# Side-chain recognition between a minibinder and a sulfotransferase family protein

The target is a sulfotransferase family protein from Alphaproteobacteria.

Target sequence: MTIRVCLWSGPRNISTAMMRSWENRPDCEVWDEPFYGPYLLQTGLDHPGRDHILQTVPLDAVAIASQCAGDAPNGSPIFFQKHMAQHMLPGFRHEWLGVCRHIFLIRNPAEVAASFAATTGSATADDLGSAIQHDLYNLTCRISGYSWPVIEGIDVLRDPEGMLRKVCAAIDVPFDDAMLSWPAGKRDSDGPWADWWYSRVEASTGFEPPRASPHDFPGTLKSVVETCRPHYEALRSVKLT

Starting binder sequence: NFRLNRLAEEFSILILIFPEKAEELLKSFRAKLEKIAEESGSPEVAKKAAELIEKLQKEYEEVKASQ

The predicted pose of the binder on its target:
């Protein structure tokens, strides 16, 4: 029986490191952001590499949902899926979520906003995806009758083994020491957007200790942070400790 | 009971997503419910597993009838 694990995150978190961690298990295959293609197609957003992404990845949201509910491509017992919450657009099917186990990875929206200010300078509340992530948490918990784990990125960096053991226990998957480190380099499993976003994780071999996270952000992002904050706080209130 | 209920819910969803695999799914999930009941050694777990197997059979028949 395939175990389907969905990691739901917003941007500027440690989700790609989490994917490296899970992929290093000998019993696990991964899928990098399955819904990104349909998301770019339907929104029209001009993200870096848009044309190349749309030519390379699946675009049919119905077929993708079926694949998420299916077996791993090479028959691995664990099929780990790294999802961005904001990619789950209105009208996408939700029934497949009921055959998956879920992990919700959160980060303080002030820290996310500070990260945007240091790089691109702008973001919307939809770009952060906090409201959709909160909705997915409530939906998936209601469908299963189970409280899926919430984890905060900084807590994972402070104690990777402790937090991964708690996560694995919470989703009824055995912990594997292979999750604590991985070889440096690129992956064939990485989406075509890796050229823009993955240079740091490609240099990594494991979880690095947390760095001081700036929380100062420009006033132009104040509305974004305050919109996201209630959703972040609601999820944080039930996180694993 | 959590594992039993989770298996039954997964079956109910999977046969709707993959109705062409409904017979294969029924065989596989029935075997899993029977294995959990056998390994538990509990009459309560065995009774629950039998109830869920009957539910799975009924859901299978409904999917077959709609094809």
């Amino acid at each position: 029986m395939t175990i389907r694990v969905c990691l739901w995150s917003g941007p500027r978190n440690i989700s790609t490191a989490m994917m490296r961690s899970w992929e290093n298990r000998p019993d696990c295959e991964v899928w990098d952001e399955p819904f990104y293609g349909p998301y770019l197609l339907q929104t029209g957003l001009d993200h870096p590499g848009r044309d190349h992404i749309l030519q390379t990845v699946p675009l049919d949201a119905v077929a993708i949902a079926s694949q998420c509910a299916g077996d791993a491509p090479n028959g691995s017992p664990i099929f780990f899926q790294k999802h961005m919450a904001q990619h789950m657009l209105p009208g996408f099917r939700h029934e497949w979520l009921g055959v998956c186990r879920h992990i919700f990875l959160i980060r303080n929206p002030a820290e996310v906003a500070a990260s945007f200010a240091a790089t691109t300078g702008s973001a919307t509340a939809d770009d952060l995806g906090s409201a959709i992530q909160h909705d997915l948490y409530n939906l998936t918990c209601r469908i299963s009758g189970y409280s899926w784990p919430v984890i905060e990125g900084i807590d994972v960096l402070r104690d990777p083994e402790g937090m991964l053991r708690k996560v694995c226990a919470a989703i009824d998957v055995p912990f594997d020491d292979a999750m604590l480190s991985w070889p440096a380099g690129k992956r064939d499993s990485d989406g075509p957007w890796a050229d823009w976003w993955y240079s740091r994780v490609e240099a990594s071999t494991g979880f690095e200790p947390p760095r001081a996270s700036p929380h100062d952000f420009p006033g132009t992002l104040k509305s974004v942070v305050e919109t996201c904050r209630p959703h972040y706080e609601a999820l944080r209130s039930v996180k694993l400790t | 009971n959590f594992r039993l209920n989770r298996l039954a819910e997964e079956f109910s969803i999977l046969i709707l997503i993959f109705p062409e695999k409904a017979e294969e799914l029924l065989k596989s999930f029935r075997a899993k419910l029977e294995k959990i009941a056998e390994e538990s050694g509990s009459p309560e777990v065995a009774k629950k597993a039998a109830e869920l197997i009957e539910k799975l059979q009924k859901e299978y028949e409904e999917v077959k009838a709609s094809q």

All structures and outcomes described here are computed predictions, not measurements.

## Position 6 of the binder's first helix

Set against the starting design, which is the first reference, the R6E variant is predicted to bind far worse. The binder's Arg6 only grazes the target's Arg101, yet with glutamate in its place the binder has no reliable placement on the target. So faint a contact does not explain the loss, although the reversal of charge may matter. Arg6 stays.

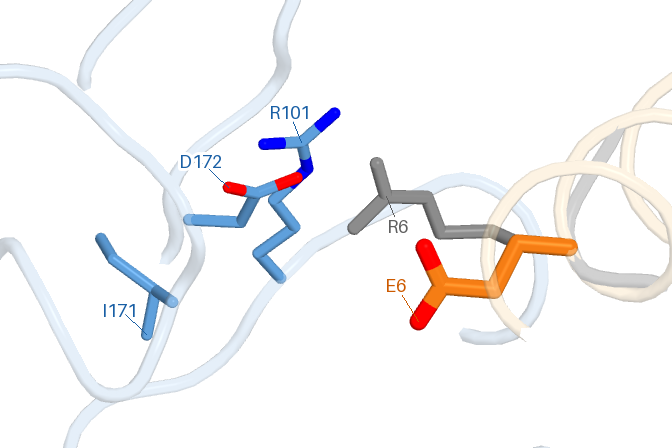
R6E, laid onto the earlier design's pose, with the old side chain in gray, the new one in orange, and the target's Arg101, Ile171 and Asp172 in blue. These views use one predicted model apiece and draw its polar contacts as dashes; the text follows the consensus of the predictions, so the two can differ.

## Around the target's Met1

After L7A, the binder is predicted to hold the target more tightly than the reference does. Its Leu7 rests against the target's Met1, whereas Ala7 makes no lasting contact. Losing a contact does not itself explain a gain, but the small, helix-favoring alanine may relieve crowding. This variant becomes the reference.

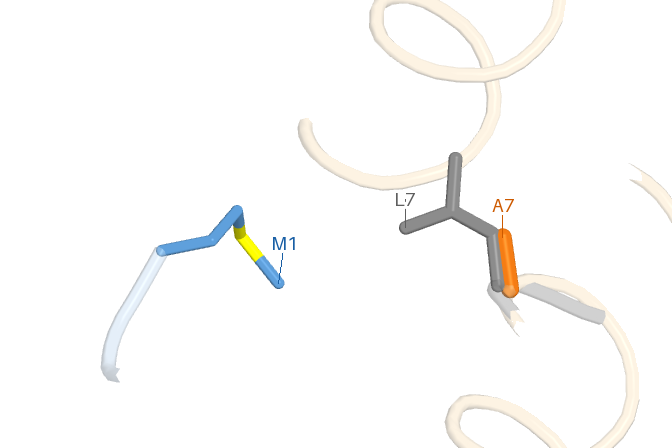
L7A beside the target's Met1.

For S28K with F29Y, both in the binder's second helix, the prediction is that binding goes up. Ser28 hardly reaches the target's Met1, while the longer Lys28 lies against it, and Tyr29 keeps the contact that Phe29 makes with the same residue. The methylene groups of lysine may help enclose the methionine, but neither substitution is tested alone. Both pass into the new reference.

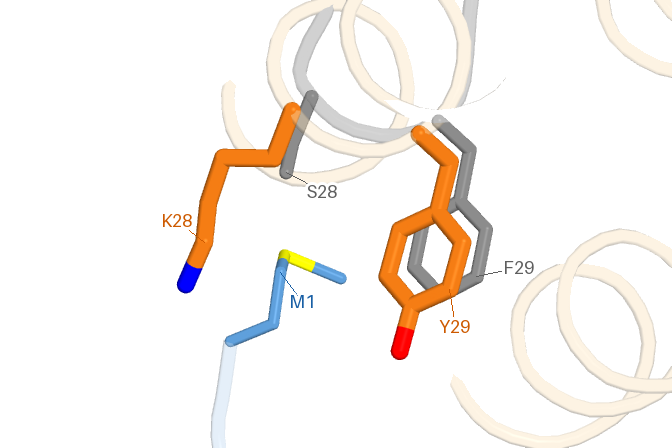
S28K and F29Y with the target's Met1.

## The face opposite the target's Val99

If the binder is given E10I and L14D, it is expected to bind far worse than the reference. In its first helix, Glu10 lies against the target's Val99, and Leu14 against Ala69 and Val99. The variant has no dependable bound arrangement. Burying aspartate against nonpolar side chains is plausibly costly, but its effect cannot be separated from that of isoleucine. Neither is kept.

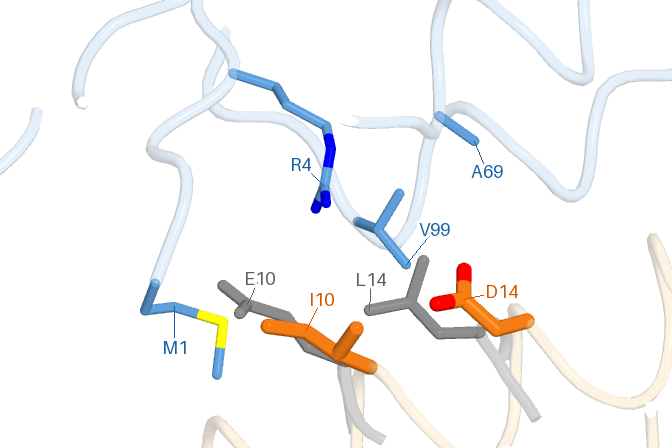
E10I and L14D with the target's Met1, Arg4, Ala69 and Val99.

The predicted affinity of the variant carrying E10R and I13V falls far below that of the reference. Before the change, the binder's Glu10 meets the target's Val99, and its Ile13 covers Gly98 and Val99. Afterward, the binder cannot be placed with confidence. Either the reversed charge or the shorter side chain could be responsible, and the reference stands.

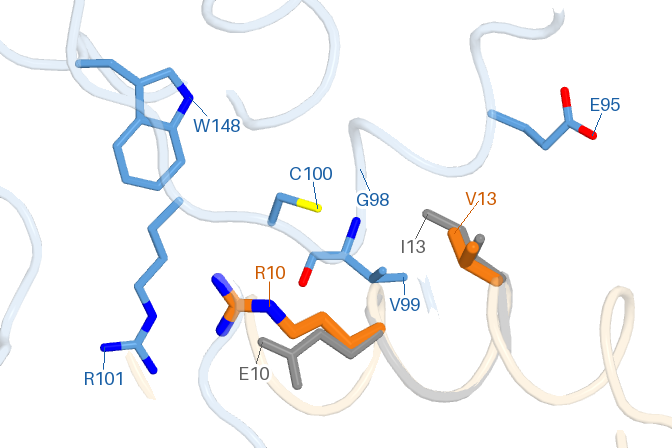
E10R and I13V, laid onto the earlier design's pose, near the target's Glu95, Gly98, Val99, Cys100, Arg101 and Trp148.

## The early turns of the first helix

Engineered into the reference, E9L tightens predicted binding. The binder's Glu9 only brushes the target's Gly98, whereas Leu9 settles against the target's Ile143, a natural partner for an aliphatic side chain.

The neighbors also adjust. The binder's Arg6 gives up a hydrogen bond to the backbone of Gly98, packs against the target's Arg101 and Asp172, and forms a salt bridge with the latter. The binder's Lys32 is no longer close to the like charge of Arg101. The gain may therefore be both hydrophobic and electrostatic. Leu9 joins Ala7, Lys28 and Tyr29 in the reference.

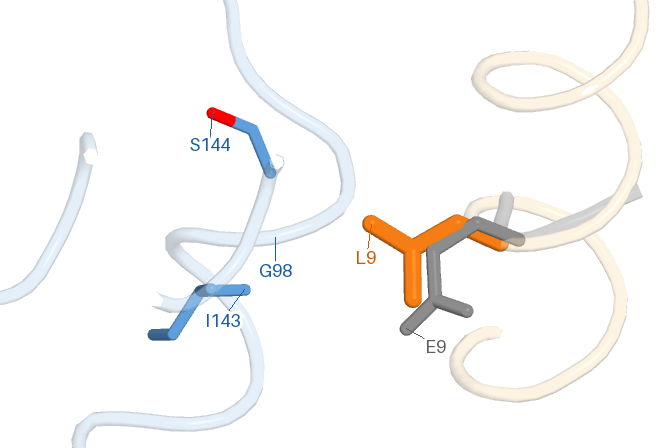
E9L with the target's Gly98, Ile143 and Ser144.

Compared with this reference, F2L with E10Q is predicted to be far worse. The binder's Leu2 still touches the target's Tyr146, and Gln10 still touches Val99, although the binder's Arg6 loses its packing against Asp172. These small shifts hardly account for so large a drop. The missing aromatic ring, the missing negative charge or both may be the cause, and the pair is set aside.

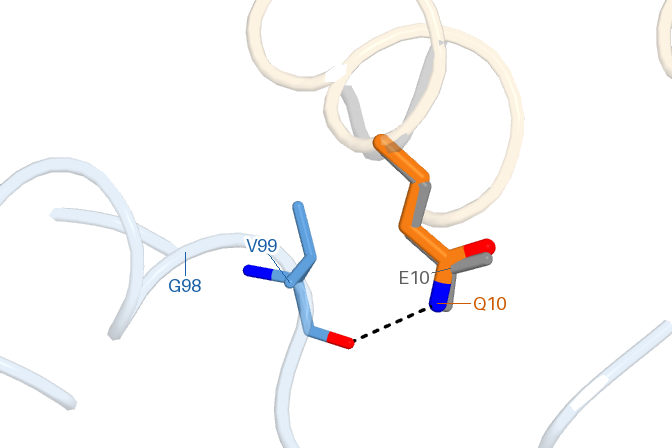
E10Q beside the target's Gly98 and Val99.

After R3M, the modelled binder holds the target more loosely than the reference does. Its Arg3 forms a salt bridge with the target's Asp172, while Met3 finds no steady partner. Methionine is long and flexible but uncharged, which suggests that the positive charge is what counts here. Arg3 is retained.

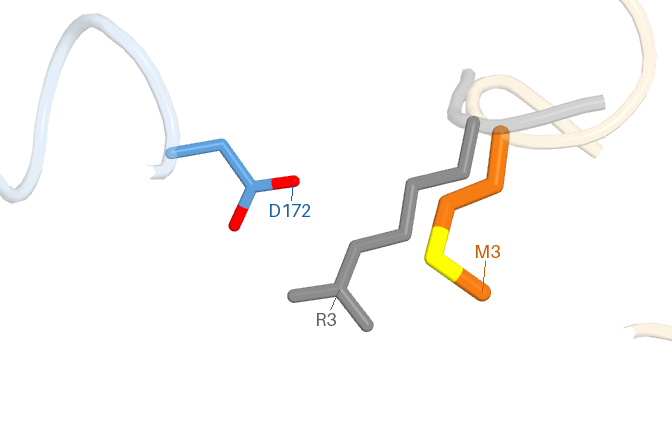
R3M beside the target's Asp172.

## Over the target's Gly98 and Val99

The call for E10L is that predicted binding is sharply down from the reference. The binder's Glu10 rests on the target's Val99, so leucine might seem a good match, yet the variant yields no trustworthy pose. Glutamate apparently supplies something beyond nonpolar contact, and it stays.

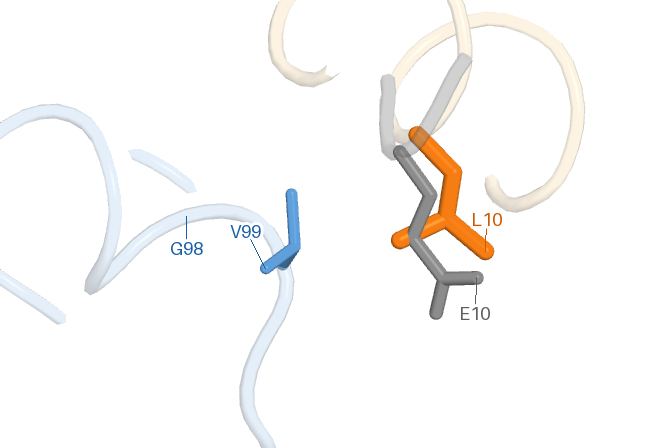
E10L with the target's Gly98 and Val99.

Given E10Y instead, the binder is expected to bind far worse than the reference. Tyr10 keeps the contact with the target's Val99, but the binder's Arg6 no longer packs against the target's Arg101, and its Leu14 parts from Ala69. The bulky ring may disturb the seating of the helix, though loss of the carboxylate is an explanation that also fits leucine. The substitution is dropped.

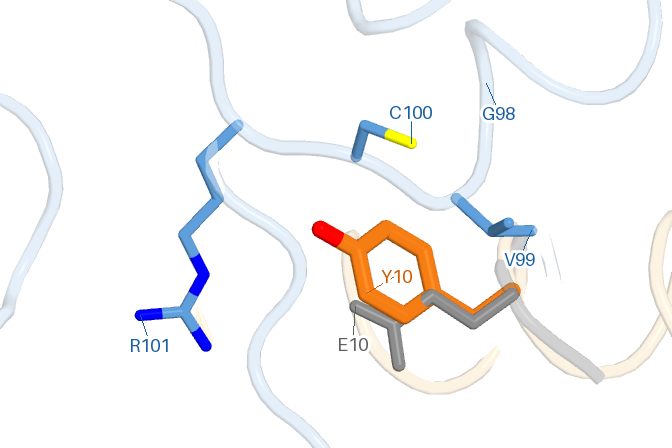
E10Y with the target's Gly98, Val99, Cys100 and Arg101.

The I13T variant's computed affinity decreases relative to the reference. Like Ile13, the binder's Thr13 covers the target's Gly98 and Val99, and it also reaches Trp96. Elsewhere, the binder's Phe2 gains the target's Trp148, and Leu9 gains Gly98 and Ser144, while Leu14 loses Ala69 and Phe18 loses Ser66. The new contacts apparently do not offset those losses and the placing of a hydroxyl on a largely nonpolar patch. Ile13 remains.

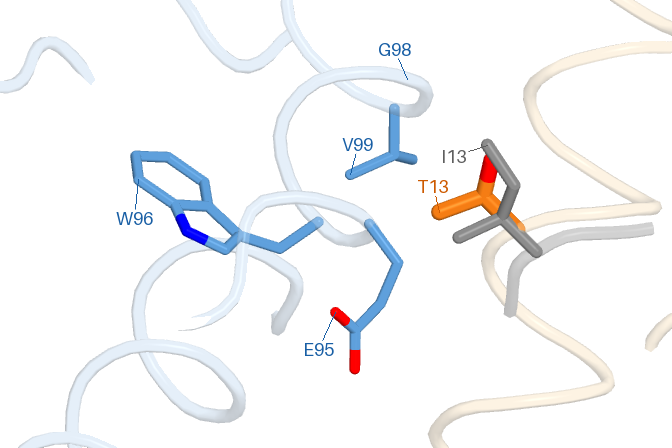
I13T with the target's Glu95, Trp96, Gly98 and Val99.

Introduced into the reference, I13V roughly preserves predicted binding. The binder's Val13 keeps the contacts with the target's Gly98 and Val99. Its Phe2 gains the target's Trp148 and its Arg3 packs against Asp172, while Arg6 trades its salt bridge and its packing on Arg101 and Asp172 for a hydrogen bond to the Gly98 backbone.

Valine and threonine are similar in shape, so nonpolar character seems to matter more here than exact size. The result also points toward E10R as the likelier cause of the earlier paired loss, although that variant has a different background. The reference keeps Ile13.

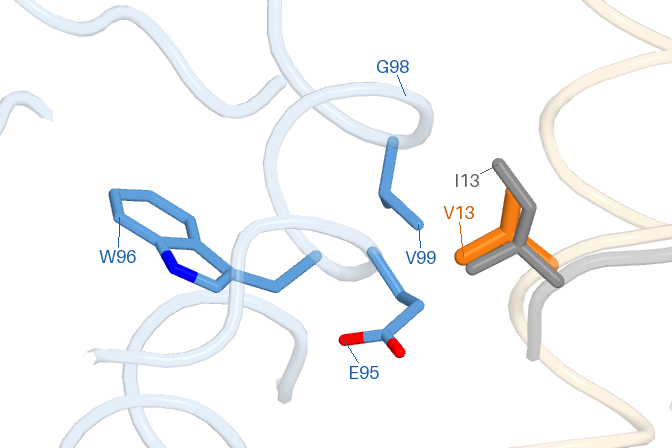
I13V with the target's Glu95, Trp96, Gly98 and Val99.

## Beside the target's Asp172

Measured only in the model, R3H with R6H binds worse than the reference. The binder's His3 touches the target's Asp172 and hydrogen-bonds to it, while His6 leaves Arg101 and Asp172 for the target's Trp148. Neither retains a salt bridge. The binder's Leu9 gains the target's Gly98, and its Lys32 again approaches the like charge of Arg101. Histidine, shorter and mostly neutral, is probably a weaker partner for aspartate, though the share of each substitution is unknown. Both arginines stay.

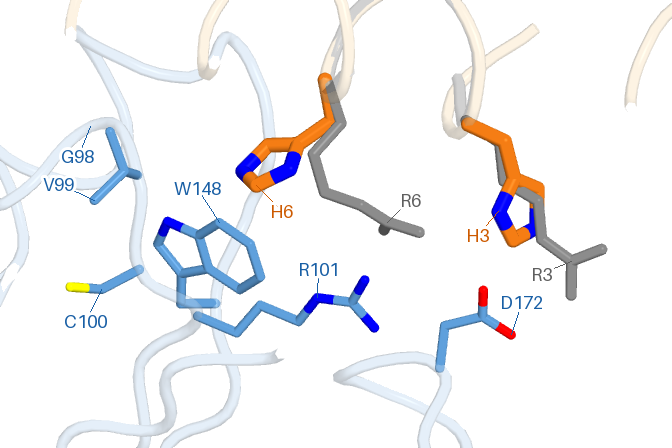
R3H and R6H with the target's Gly98, Val99, Cys100, Arg101, Trp148 and Asp172.

## Binder positions 10 and 14

After E10I alone, the binder is predicted to hold the target far more loosely than the reference does. Ile10 still meets the target's Val99, while the binder's Arg6 loses its packing against Arg101. That packing also disappears harmlessly with I13V, so it is unlikely to explain the drop. Glutamate's charge may suit a site that includes the target's Arg4 and Arg101, although no salt bridge from Glu10 is seen. Glu10 is kept.

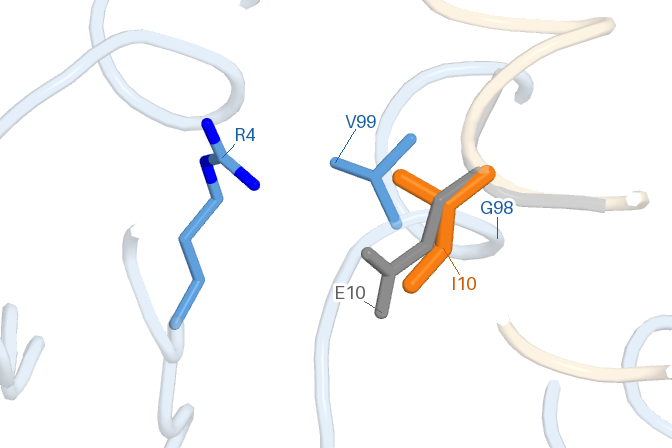
E10I with the target's Arg4, Gly98 and Val99.

For E10Q with L14M, the call is that predicted binding is far below the reference. Both new side chains still touch the target's Val99, but Met14 lacks the contact of Leu14 with Ala69, and the binder's Arg6 stops packing against Arg101. Both variants containing Gln10 fare badly, which fits a need for the carboxylate, but glutamine is never tested alone. Neither substitution is carried forward.

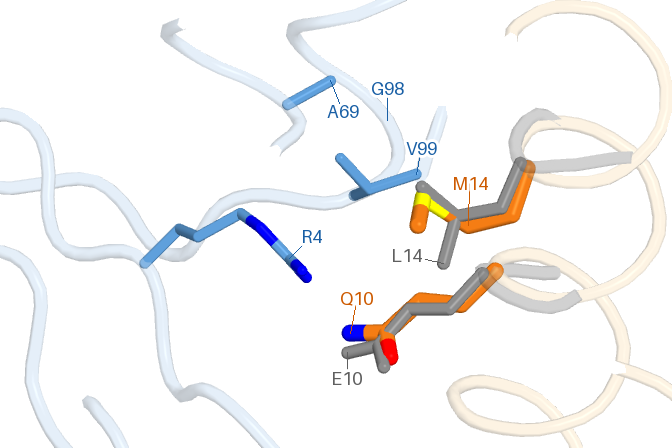
E10Q and L14M with the target's Arg4, Ala69, Gly98 and Val99.

## The interface as a whole

The best design of the series carries L7A, E9L, S28K and F29Y. It is predicted to bind far better than the starting design, and its interface is modelled with confidence.

Final binder sequence: NFRLNRAALEFSILILIFPEKAEELLKKYRAKLEKIAEESGSPEVAKKAAELIEKLQKEYEEVKASQ

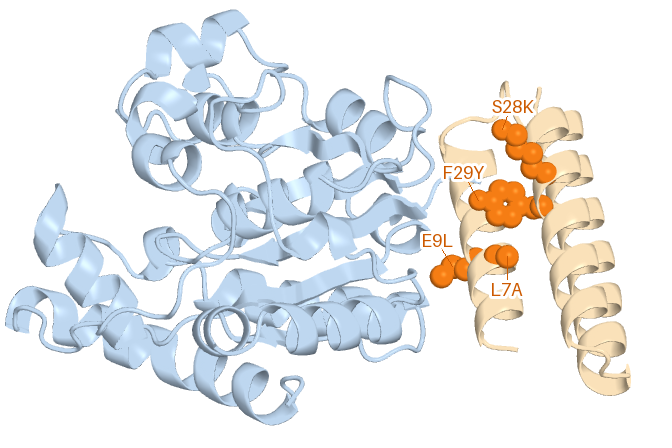
The final complex, with the target in pale blue, the binder in pale orange, and the side chains that differ from the start as orange spheres.

The predictions favor a binder whose first helix carries most of the interface. Arginines at positions 3 and 6 pair with the target's Asp172, and leucine at position 9 meets its Ile143. Position 10, over the target's Val99, favors glutamate: every variant that replaces it fares far worse, for reasons the contacts do not settle. Position 13 takes a branched nonpolar side chain, either isoleucine or valine. Near the target's Met1, the preferred arrangement is alanine at binder position 7, with Lys28 and Tyr29 together on the second helix.

Other binder residues complete the surface without being tested singly: Phe2 on the target's Tyr146, Leu14 on Ala69 and Val99, Ile17 on Ser66 and Trp96, and the loop residue Phe18 on Ser66, Ala69 and Gly70.

The predictions disfavor replacing Glu10, removing the positive charges that face the target's Asp172, putting glutamate at binder position 6, and putting polar threonine at position 13.